The target is an anti-sigma factor antagonist from Cyanobacteriota, possibly one domain of the full protein.

Target sequence: MPGFDKVSPLRIDREIGQHCQIFRLSGIFDVFSVPTFCRVLEKSVEENPRNSILDFTDVDLIDSSSFGVLVDLCKKIQKNGGTLQIVGSPRVARVIQCLRLEQFLSLQPSVDAALRNLEKS

Starting binder sequence: SEEERRVKEFIGRYVASVVKRMMDKGIKLEDVSDKLIDLIVDAAILFLMVEFGNEEHFRDPKVREKIRERVKEDLARYFEEEERRRRQ

A model of the two together, with the target as the first chain:
Amino acid sequence: MPGFDKVSPLRIDREIGQHCQIFRLSGIFDVFSVPTFCRVLEKSVEENPRNSILDFTDVDLIDSSSFGVLVDLCKKIQKNGGTLQIVGSPRVARVIQCLRLEQFLSLQPSVDAALRNLEKS
Amino acid sequence: SEEERRVKEFIGRYVASVVKRMMDKGIKLEDVSDKLIDLIVDAAILFLMVEFGNEEHFRDPKVREKIRERVKEDLARYFEEEERRRRQ
Repeated sequence: MPGFDKVSPLRIDREIGQHCQIFRLSGIFDVFSVPTFCRVLEKSVEENPRNSILDFTDVDLIDSSSFGVLVDLCKKIQKNGGTLQIVGSPRVARVIQCLRLEQFLSLQPSVDAALRNLEKS
Repeated sequence: SEEERRVKEFIGRYVASVVKRMMDKGIKLEDVSDKLIDLIVDAAILFLMVEFGNEEHFRDPKVREKIRERVKEDLARYFEEEERRRRQ
């Protein structure tokens, strides 16, 4: 039976690494979470614009409006010479596929994979 | 059918989460616009496609209309239930 094991508001934890910042997200990322996401990430990206990793492993749901925000953020970061990578789950990958967004978003299988990808100069 | 029951349950769980988050922000049922309802419906349909597959079915406008009516019903019900819960 499909269903939500947990239905929690979006939470975002920021971790600053050596060459990037990592945002660990959990809960529901939908139209009602977008203002919180934008407040946290836009400020953080402006302060450290190079490389960001969004870890969606514990995100239960993400909708099309939230992905629109991610695409816009990715374009902004790339314009300033940085990168945005998303660490996803099979569920998040299915959402990206349903929305036909594979071309616009770099989906990585793990934080370690995303970090290795940054080491490529 | 069993799948219809599971779909209704899924929609209900999502809408219940939406109601809690709207009430946390002070939004009342009377403040919920048709535009906001359609955003909730769009999200619910996407999640149903991911959970149940059958993308052609969930993209059918007639199915969308049925889901929209279910979302409206669930919004009204869960606003009432959550308001009662918070008063205890």

All structures here are computer models, and the effects on binding are predicted from them, not measured.

The binder's E51, on helix 2, rests against target P2 and forms a salt bridge with target R91. Does E51->V strengthen or weaken the complex?

Prediction: Neither. Valine makes no steady contact with the target, so the salt bridge appears dispensable. The starting design remains the parent sequence, the one on which mutants are built.

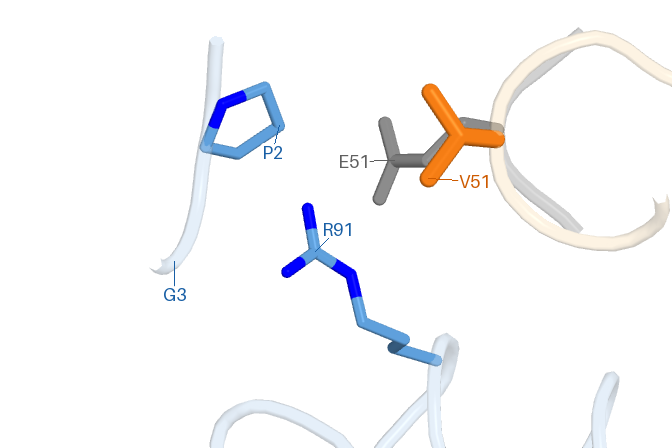
E51->V near target P2, G3 and R91, with the old side chain in gray, the new one in orange and target residues in blue. Dashes in these pictures mark polar contacts in a single prediction; only those that persist from model to model count as bonds in the text.

Binder M22, on helix 1, packs against target F32, while E81 and R87, on helix 4, have no steady target contact. Would ordering M22->A, E81->I and R87->A together give me a better binder?

Prediction: Yes, a better binder. A22 still touches F32, and the helix 4 positions stay off the interface. Along helix 1, F10 and R13 gain contact with target M1, while Y14 loses a hydrogen bond to target D30. These shifts don't clearly explain the gain, and no single mutation can be credited. All three enter the parent sequence.

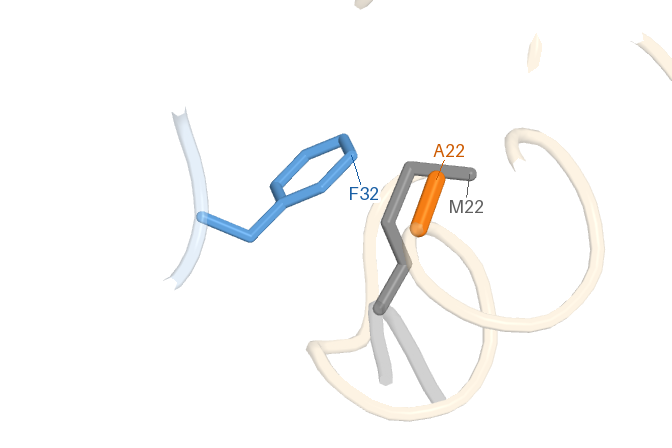
M22->A beside target F32.

Binder Y14 leans on target F4 from helix 1. On helix 2, A43 touches target D63, and L46 sits against target D63, S64, V95 and L99. Is a mutant with Y14->R, A43->R and L46->F worth synthesizing for tighter binding?

Prediction: No, it probably binds far worse. The model finds no reliable way to dock it. Larger side chains may crowd helix 2, or arginine may suit F4 poorly, but the effects can't be separated.

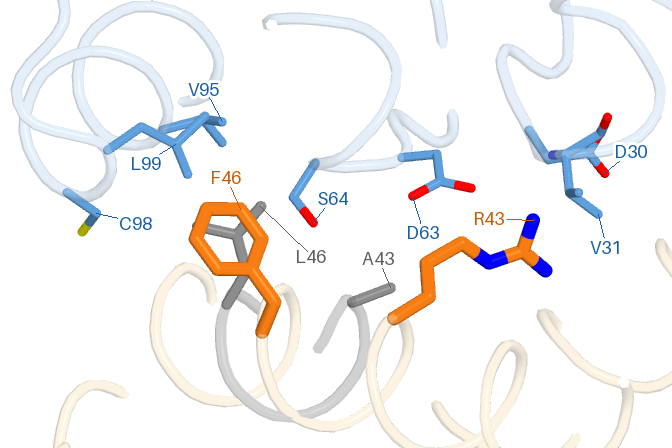
L46->F and A43->R with target D30, V31, D63, S64, V95, C98 and L99.

V18, on the binder's first helix, touches target F32. Is the V18->Y mutant a stronger binder than the parent sequence?

Prediction: No, about equivalent. Tyrosine also packs against F32, and binder Y14 picks up target L61. There seems to be room for a ring here but little reward, so valine stays.

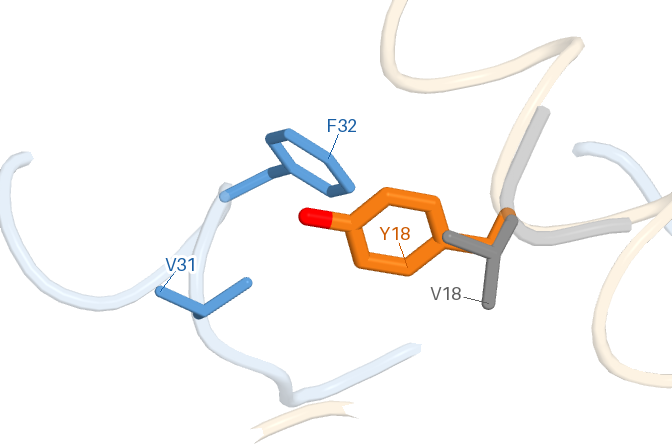
V18->Y next to target V31 and F32.

Further along that helix, K25 also lies against target F32. Does K25->E strengthen or weaken the complex?

Prediction: Neither. Glutamate lets go of F32 and helix 1 loses its contacts with target M1, while binder Y14 regains its hydrogen bond to target D30. The lysine looks nonessential, but the parent sequence keeps it.

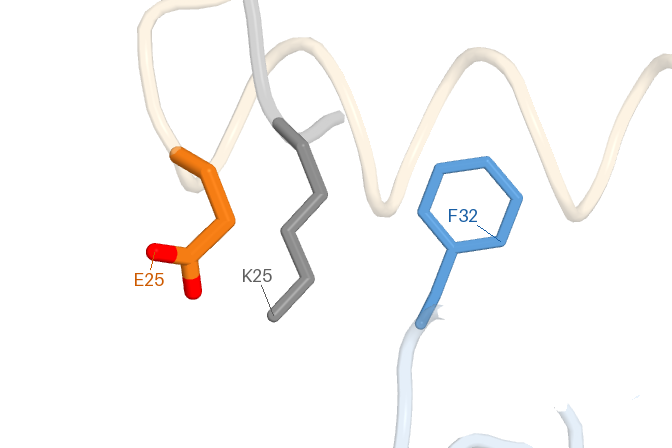
K25->E beside target F32.

Binder R13, on helix 1, touches target M1 and forms a salt bridge with target D5. Would ordering R13->F get me a better binder?

Prediction: No, a worse one. The phenylalanine settles on target V7 instead, and the salt bridge is gone. Binder F10 loses target M1 and P2, and Y14 loses target F4, which suggests a looser hold on the target's N-terminal loop.

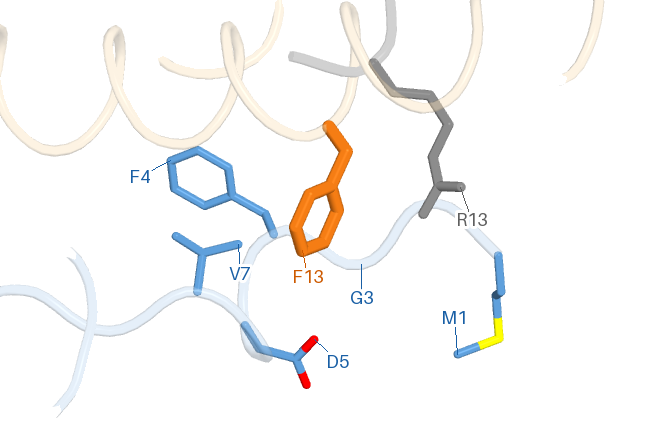
R13->F among target M1, G3, F4, D5 and V7.

Binder L46 nestles against target D63, S64, V95 and L99. Is L46->E worth making if I want tighter binding?

Prediction: No, it probably binds far worse, and no convincing complex emerges. Glutamate would put a negative charge against hydrophobic V95 and L99 and close to acidic D63. Losing water there while facing a like charge is probably too costly.

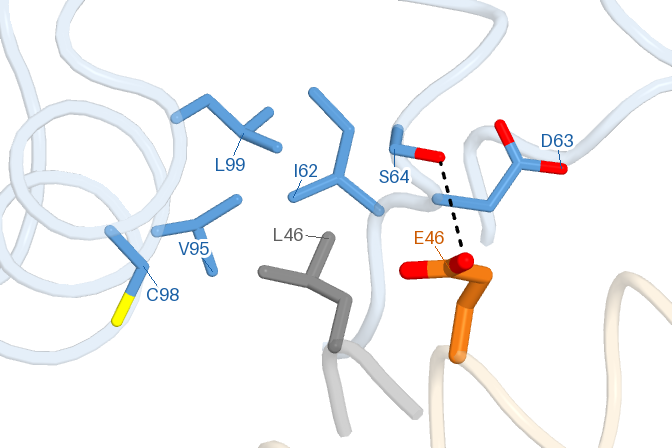
L46->E with target I62, D63, S64, V95, C98 and L99.

I40, on the binder's second helix, makes no steady contact with the target. Does the I40->F mutant bind more strongly than the parent sequence?

Prediction: Yes, much more strongly. F40 reaches target F32, and binder L36 now packs against target V31, though R13 loses target M1. The longer, flat side chain probably fills space that isoleucine could not, burying more of the F32 ring. I40->F joins the parent sequence.

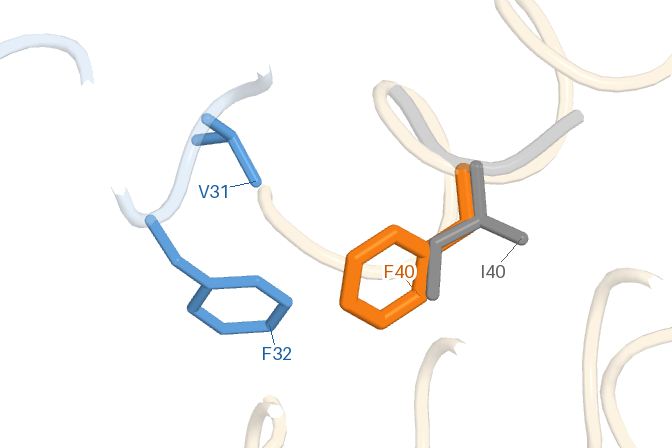
I40->F near target V31 and F32.

Binder F10, on helix 1, rests on target P2 and F4. Does F10->R strengthen or weaken the complex?

Prediction: It weakens it greatly. Arginine gives up that packing and ends up near the like charge of target R91. Binder Y14 and S17 also lose target F4. Repulsion may contribute, along with the loss of a ring suited to proline and phenylalanine.

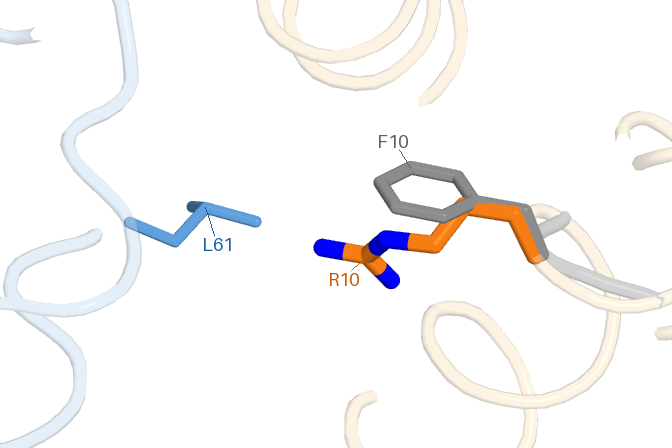
F10->R with target L61, the old binder laid onto the new pose.

In the parent sequence, F10 touches target P2 and F4, V18 touches target F32, and M49 reaches target C98 from helix 2. Would combining F10->W, V18->Y and M49->W give me a better binder?

Prediction: No, a far worse one, with no dependable docked structure. V18->Y was neutral alone, so the bulky tryptophans are natural suspects. That test came before I40->F, however, and the tyrosine might now compete for space around F32.

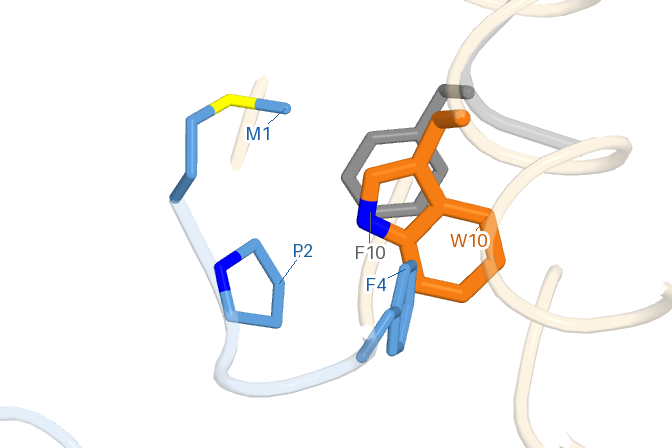
F10->W with target M1, P2 and F4, the mutant laid onto the parent's pose.

Besides F10 on target P2 and F4, the binder has loop residue I27 on target F32 and helix 3 residue E55 grazing target C98. Is a mutant carrying F10->E, I27->L and E55->Q worth synthesizing?

Prediction: No, binding is likely far worse. Q55 packs against C98, but E10 holds no steady contact and L27 only brushes F32. Binder F47 also loses target F4 and L61. The result fits a need for hydrophobic packing at position 10, without isolating it.

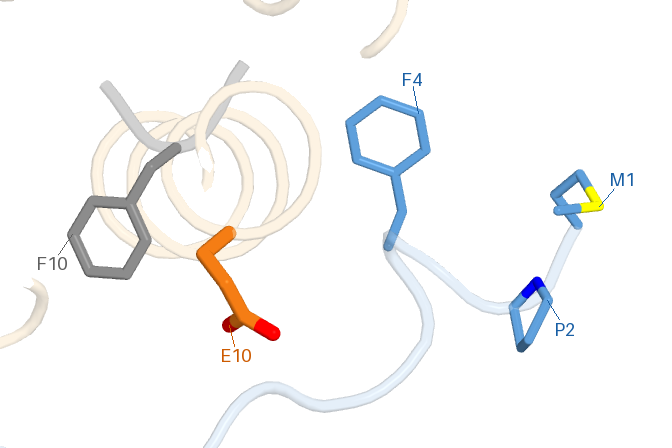
F10->E near target M1, P2 and F4.

Binder Y14 sits on target F4, L36 on helix 2 meets target V31, and E55 skims target C98. Is the mutant with Y14->V, L36->Y and E55->R stronger than the parent sequence?

Prediction: No, much weaker, and it docks differently. V14 moves to target D60 and L61, Y36 lies on target V7 and F32, and R55 has no steady partner. These new contacts apparently can't replace the original fit.

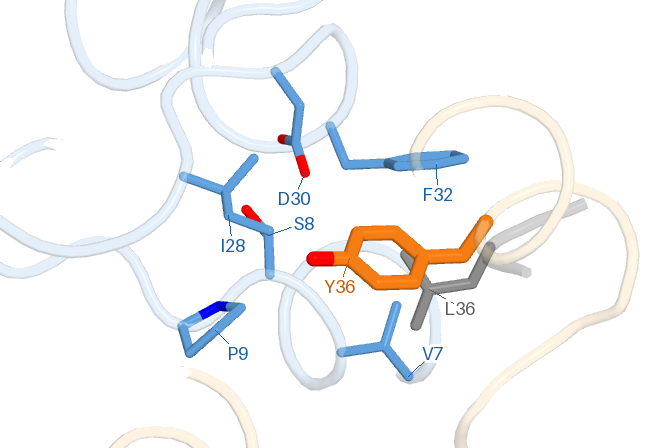
L36->Y with target V7, S8, P9, I28, D30 and F32, the old binder laid onto the new pose.

From helix 2, binder F47 spans target F4, L61, I62 and D63. Does F47->I strengthen or weaken the complex?

Prediction: It weakens it. Isoleucine keeps L61 and picks up target P2, but loses F4, I62 and D63. Hydrophobicity alone seems insufficient: the broad ring probably bridges the target's N-terminus and its L61 loop in a way a shorter, branched side chain can't.

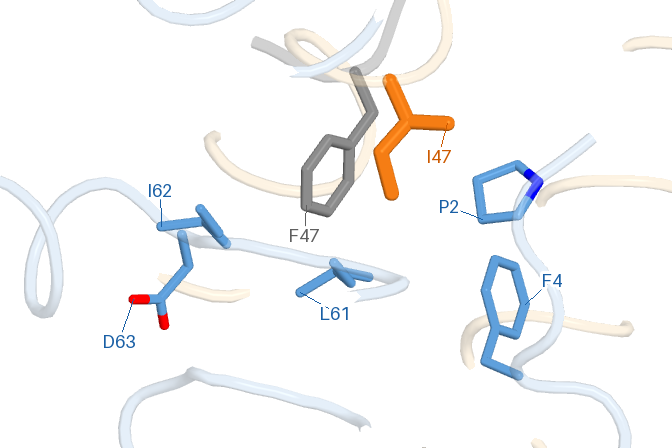
F47->I among target P2, F4, L61, I62 and D63.

Binder Y14 packs its ring against target F4. Would ordering Y14->L on its own give me a better binder?

Prediction: No, a far worse one, which the model can't place with confidence. Leucine is hydrophobic but lacks tyrosine's flat face, reach and hydroxyl, any of which could matter here.

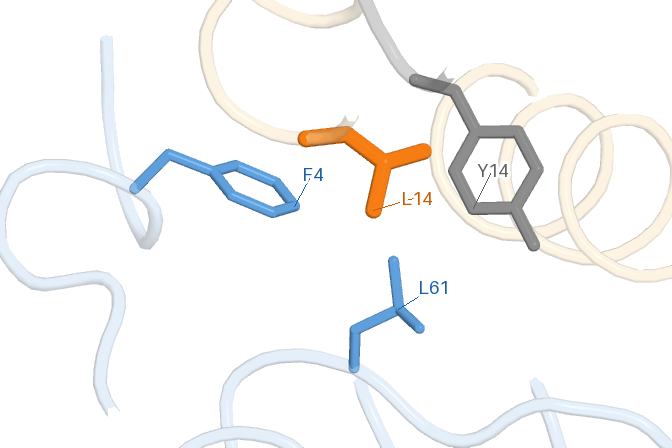
Y14->L beside target F4 and L61.

On helix 3, binder R59 hydrogen-bonds to the backbone of target C98, close to the like charge of target R100. E55 barely reaches C98, and Y14 rests on target F4. Is Y14->M with E55->R and R59->K worth synthesizing?

Prediction: No, it probably binds far worse, and no trustworthy pose appears. Losing the tyrosine could be enough, though extra positive charge near R100 or a disturbed backbone hydrogen bond may also count.

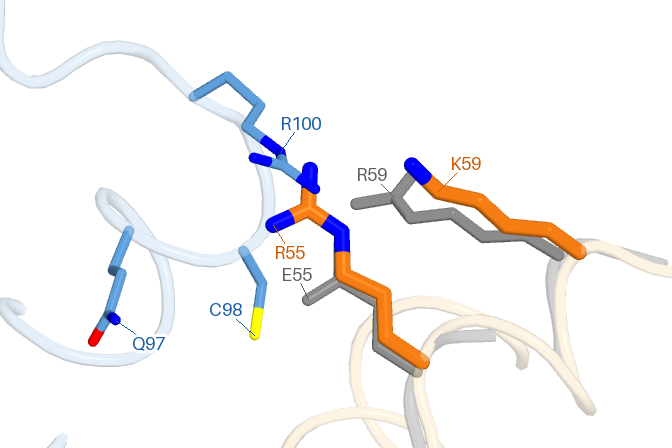
R59->K and E55->R with target Q97, C98 and R100, the mutant laid onto the parent's pose.

With Y14 lying against target F4 in the parent sequence, does Y14->V alone make a stronger binder?

Prediction: No, a much weaker one. Valine still touches F4, but binder F10 loses target P2, V18 loses target F32, and L46 loses target S64. Simply touching F4 seems not to be enough, and tyrosine's shape may help seat the wider interface.

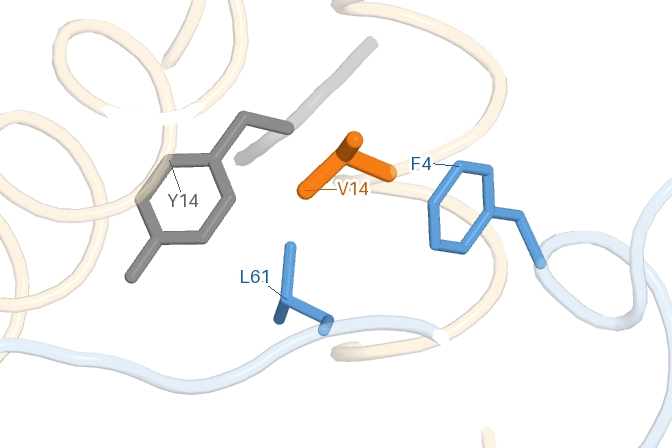
Y14->V beside target F4 and L61.

Binder R21, on helix 1, lies across target I28 and F32 and forms a salt bridge with target D30. E51 pairs with target R91, and Y14 meets target F4. Do Y14->W, R21->K and E51->Q together strengthen or weaken the complex?

Prediction: They weaken it severely, leaving no credible binding pose. Position 51 tolerated valine earlier, so suspicion falls on the other two mutations. Tryptophan may be too large, or lysine may not reproduce arginine's packing and salt bridge.

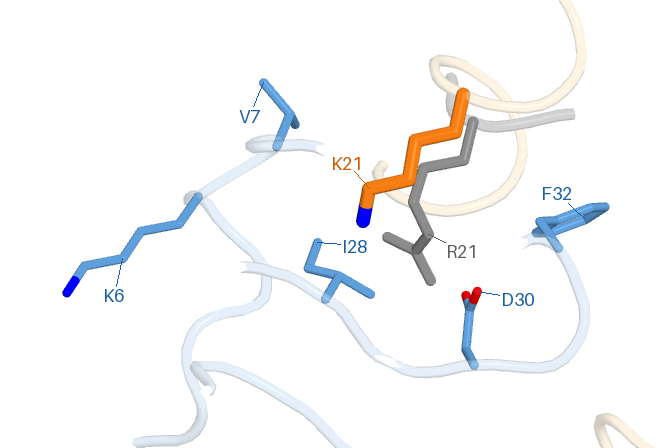
R21->K with target K6, V7, I28, D30 and F32, the mutant laid onto the parent's pose.

Along helix 1, F10 covers target P2 and F4, R13 pairs with target D5, and K25 touches target F32. Would ordering F10->A, R13->K and K25->R give me a better binder?

Prediction: No, a far worse one. R25 packs against F32 and hydrogen-bonds to its backbone, but neither A10 nor K13 holds on to the target. The lost grip on the N-terminal loop probably outweighs that new bond.

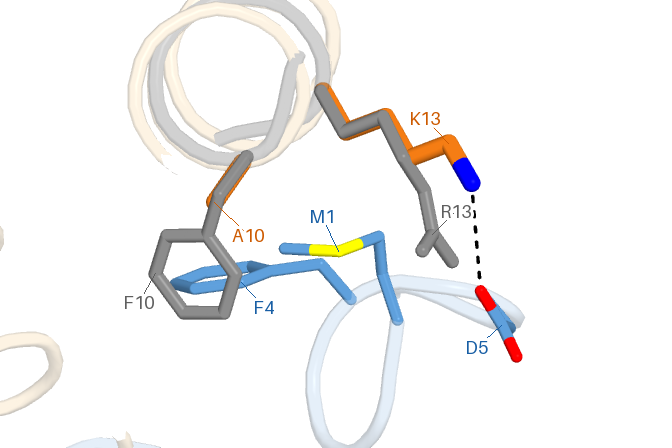
R13->K and F10->A with target M1, F4 and D5, the old binder laid onto the new pose.

Binder L39, on helix 2, only brushes target V31 and S65. Is L39->K worth synthesizing for tighter binding?

Prediction: Yes, likely worth it. Lysine touches the same residues just as lightly, and binder V50 loses target R91, so the contacts don't explain the gain. A charged side chain may simply suit this edge of the interface. L39->K is carried forward.

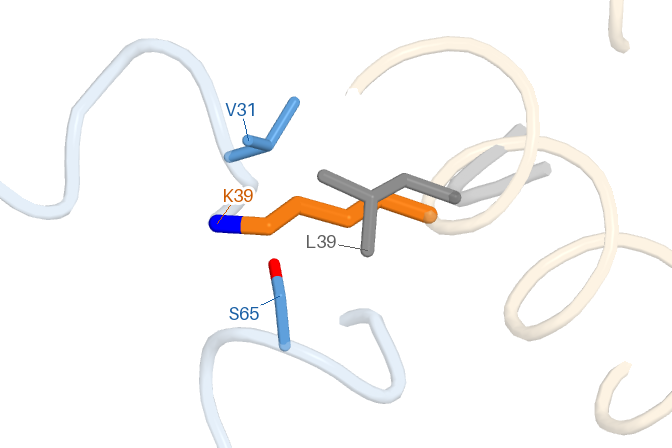
L39->K near target V31 and S65.

The best design combines M22->A, L39->K, I40->F, E81->I and R87->A, and is predicted to bind far better than the starting binder, with a confidently modelled interface.

Final sequence: SEEERRVKEFIGRYVASVVKRAMDKGIKLEDVSDKLIDKFVDAAILFLMVEFGNEEHFRDPKVREKIRERVKEDLARYFEIEERRRAQ

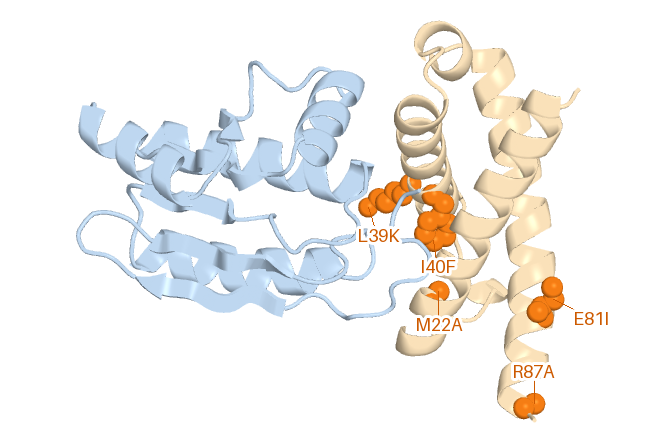
The final complex, with the target in pale blue, the binder in pale orange and the side chains that differ from the start as orange spheres.

For this target, the predictions favor well-fitted aromatic packing around its F4 and F32. At target F4, keep binder F10, Y14 and F47, the last of which also spans target L61 to D63. Every mutant that replaced one of these rings fared worse, and single mutations at 14 and 47 suggest that aliphatic side chains are poor substitutes. At target F32, they favor phenylalanine at binder position 40, the one large gain, alongside V18, A22 and I27.

Binder position 46 appears to need a nonpolar side chain such as leucine against target V95 and L99. Arginine is favored over phenylalanine at 13, and lysine over leucine at 39. Binder R21 and R59, which bond to target D30 and the C98 backbone, are sensible to keep, though neither was changed alone. Positions 18, 25 and 51 each tolerated a substitution without predicted benefit. Above all, the models argue against putting charge at binder positions 10 or 46, or shrinking the rings at 14 and 47.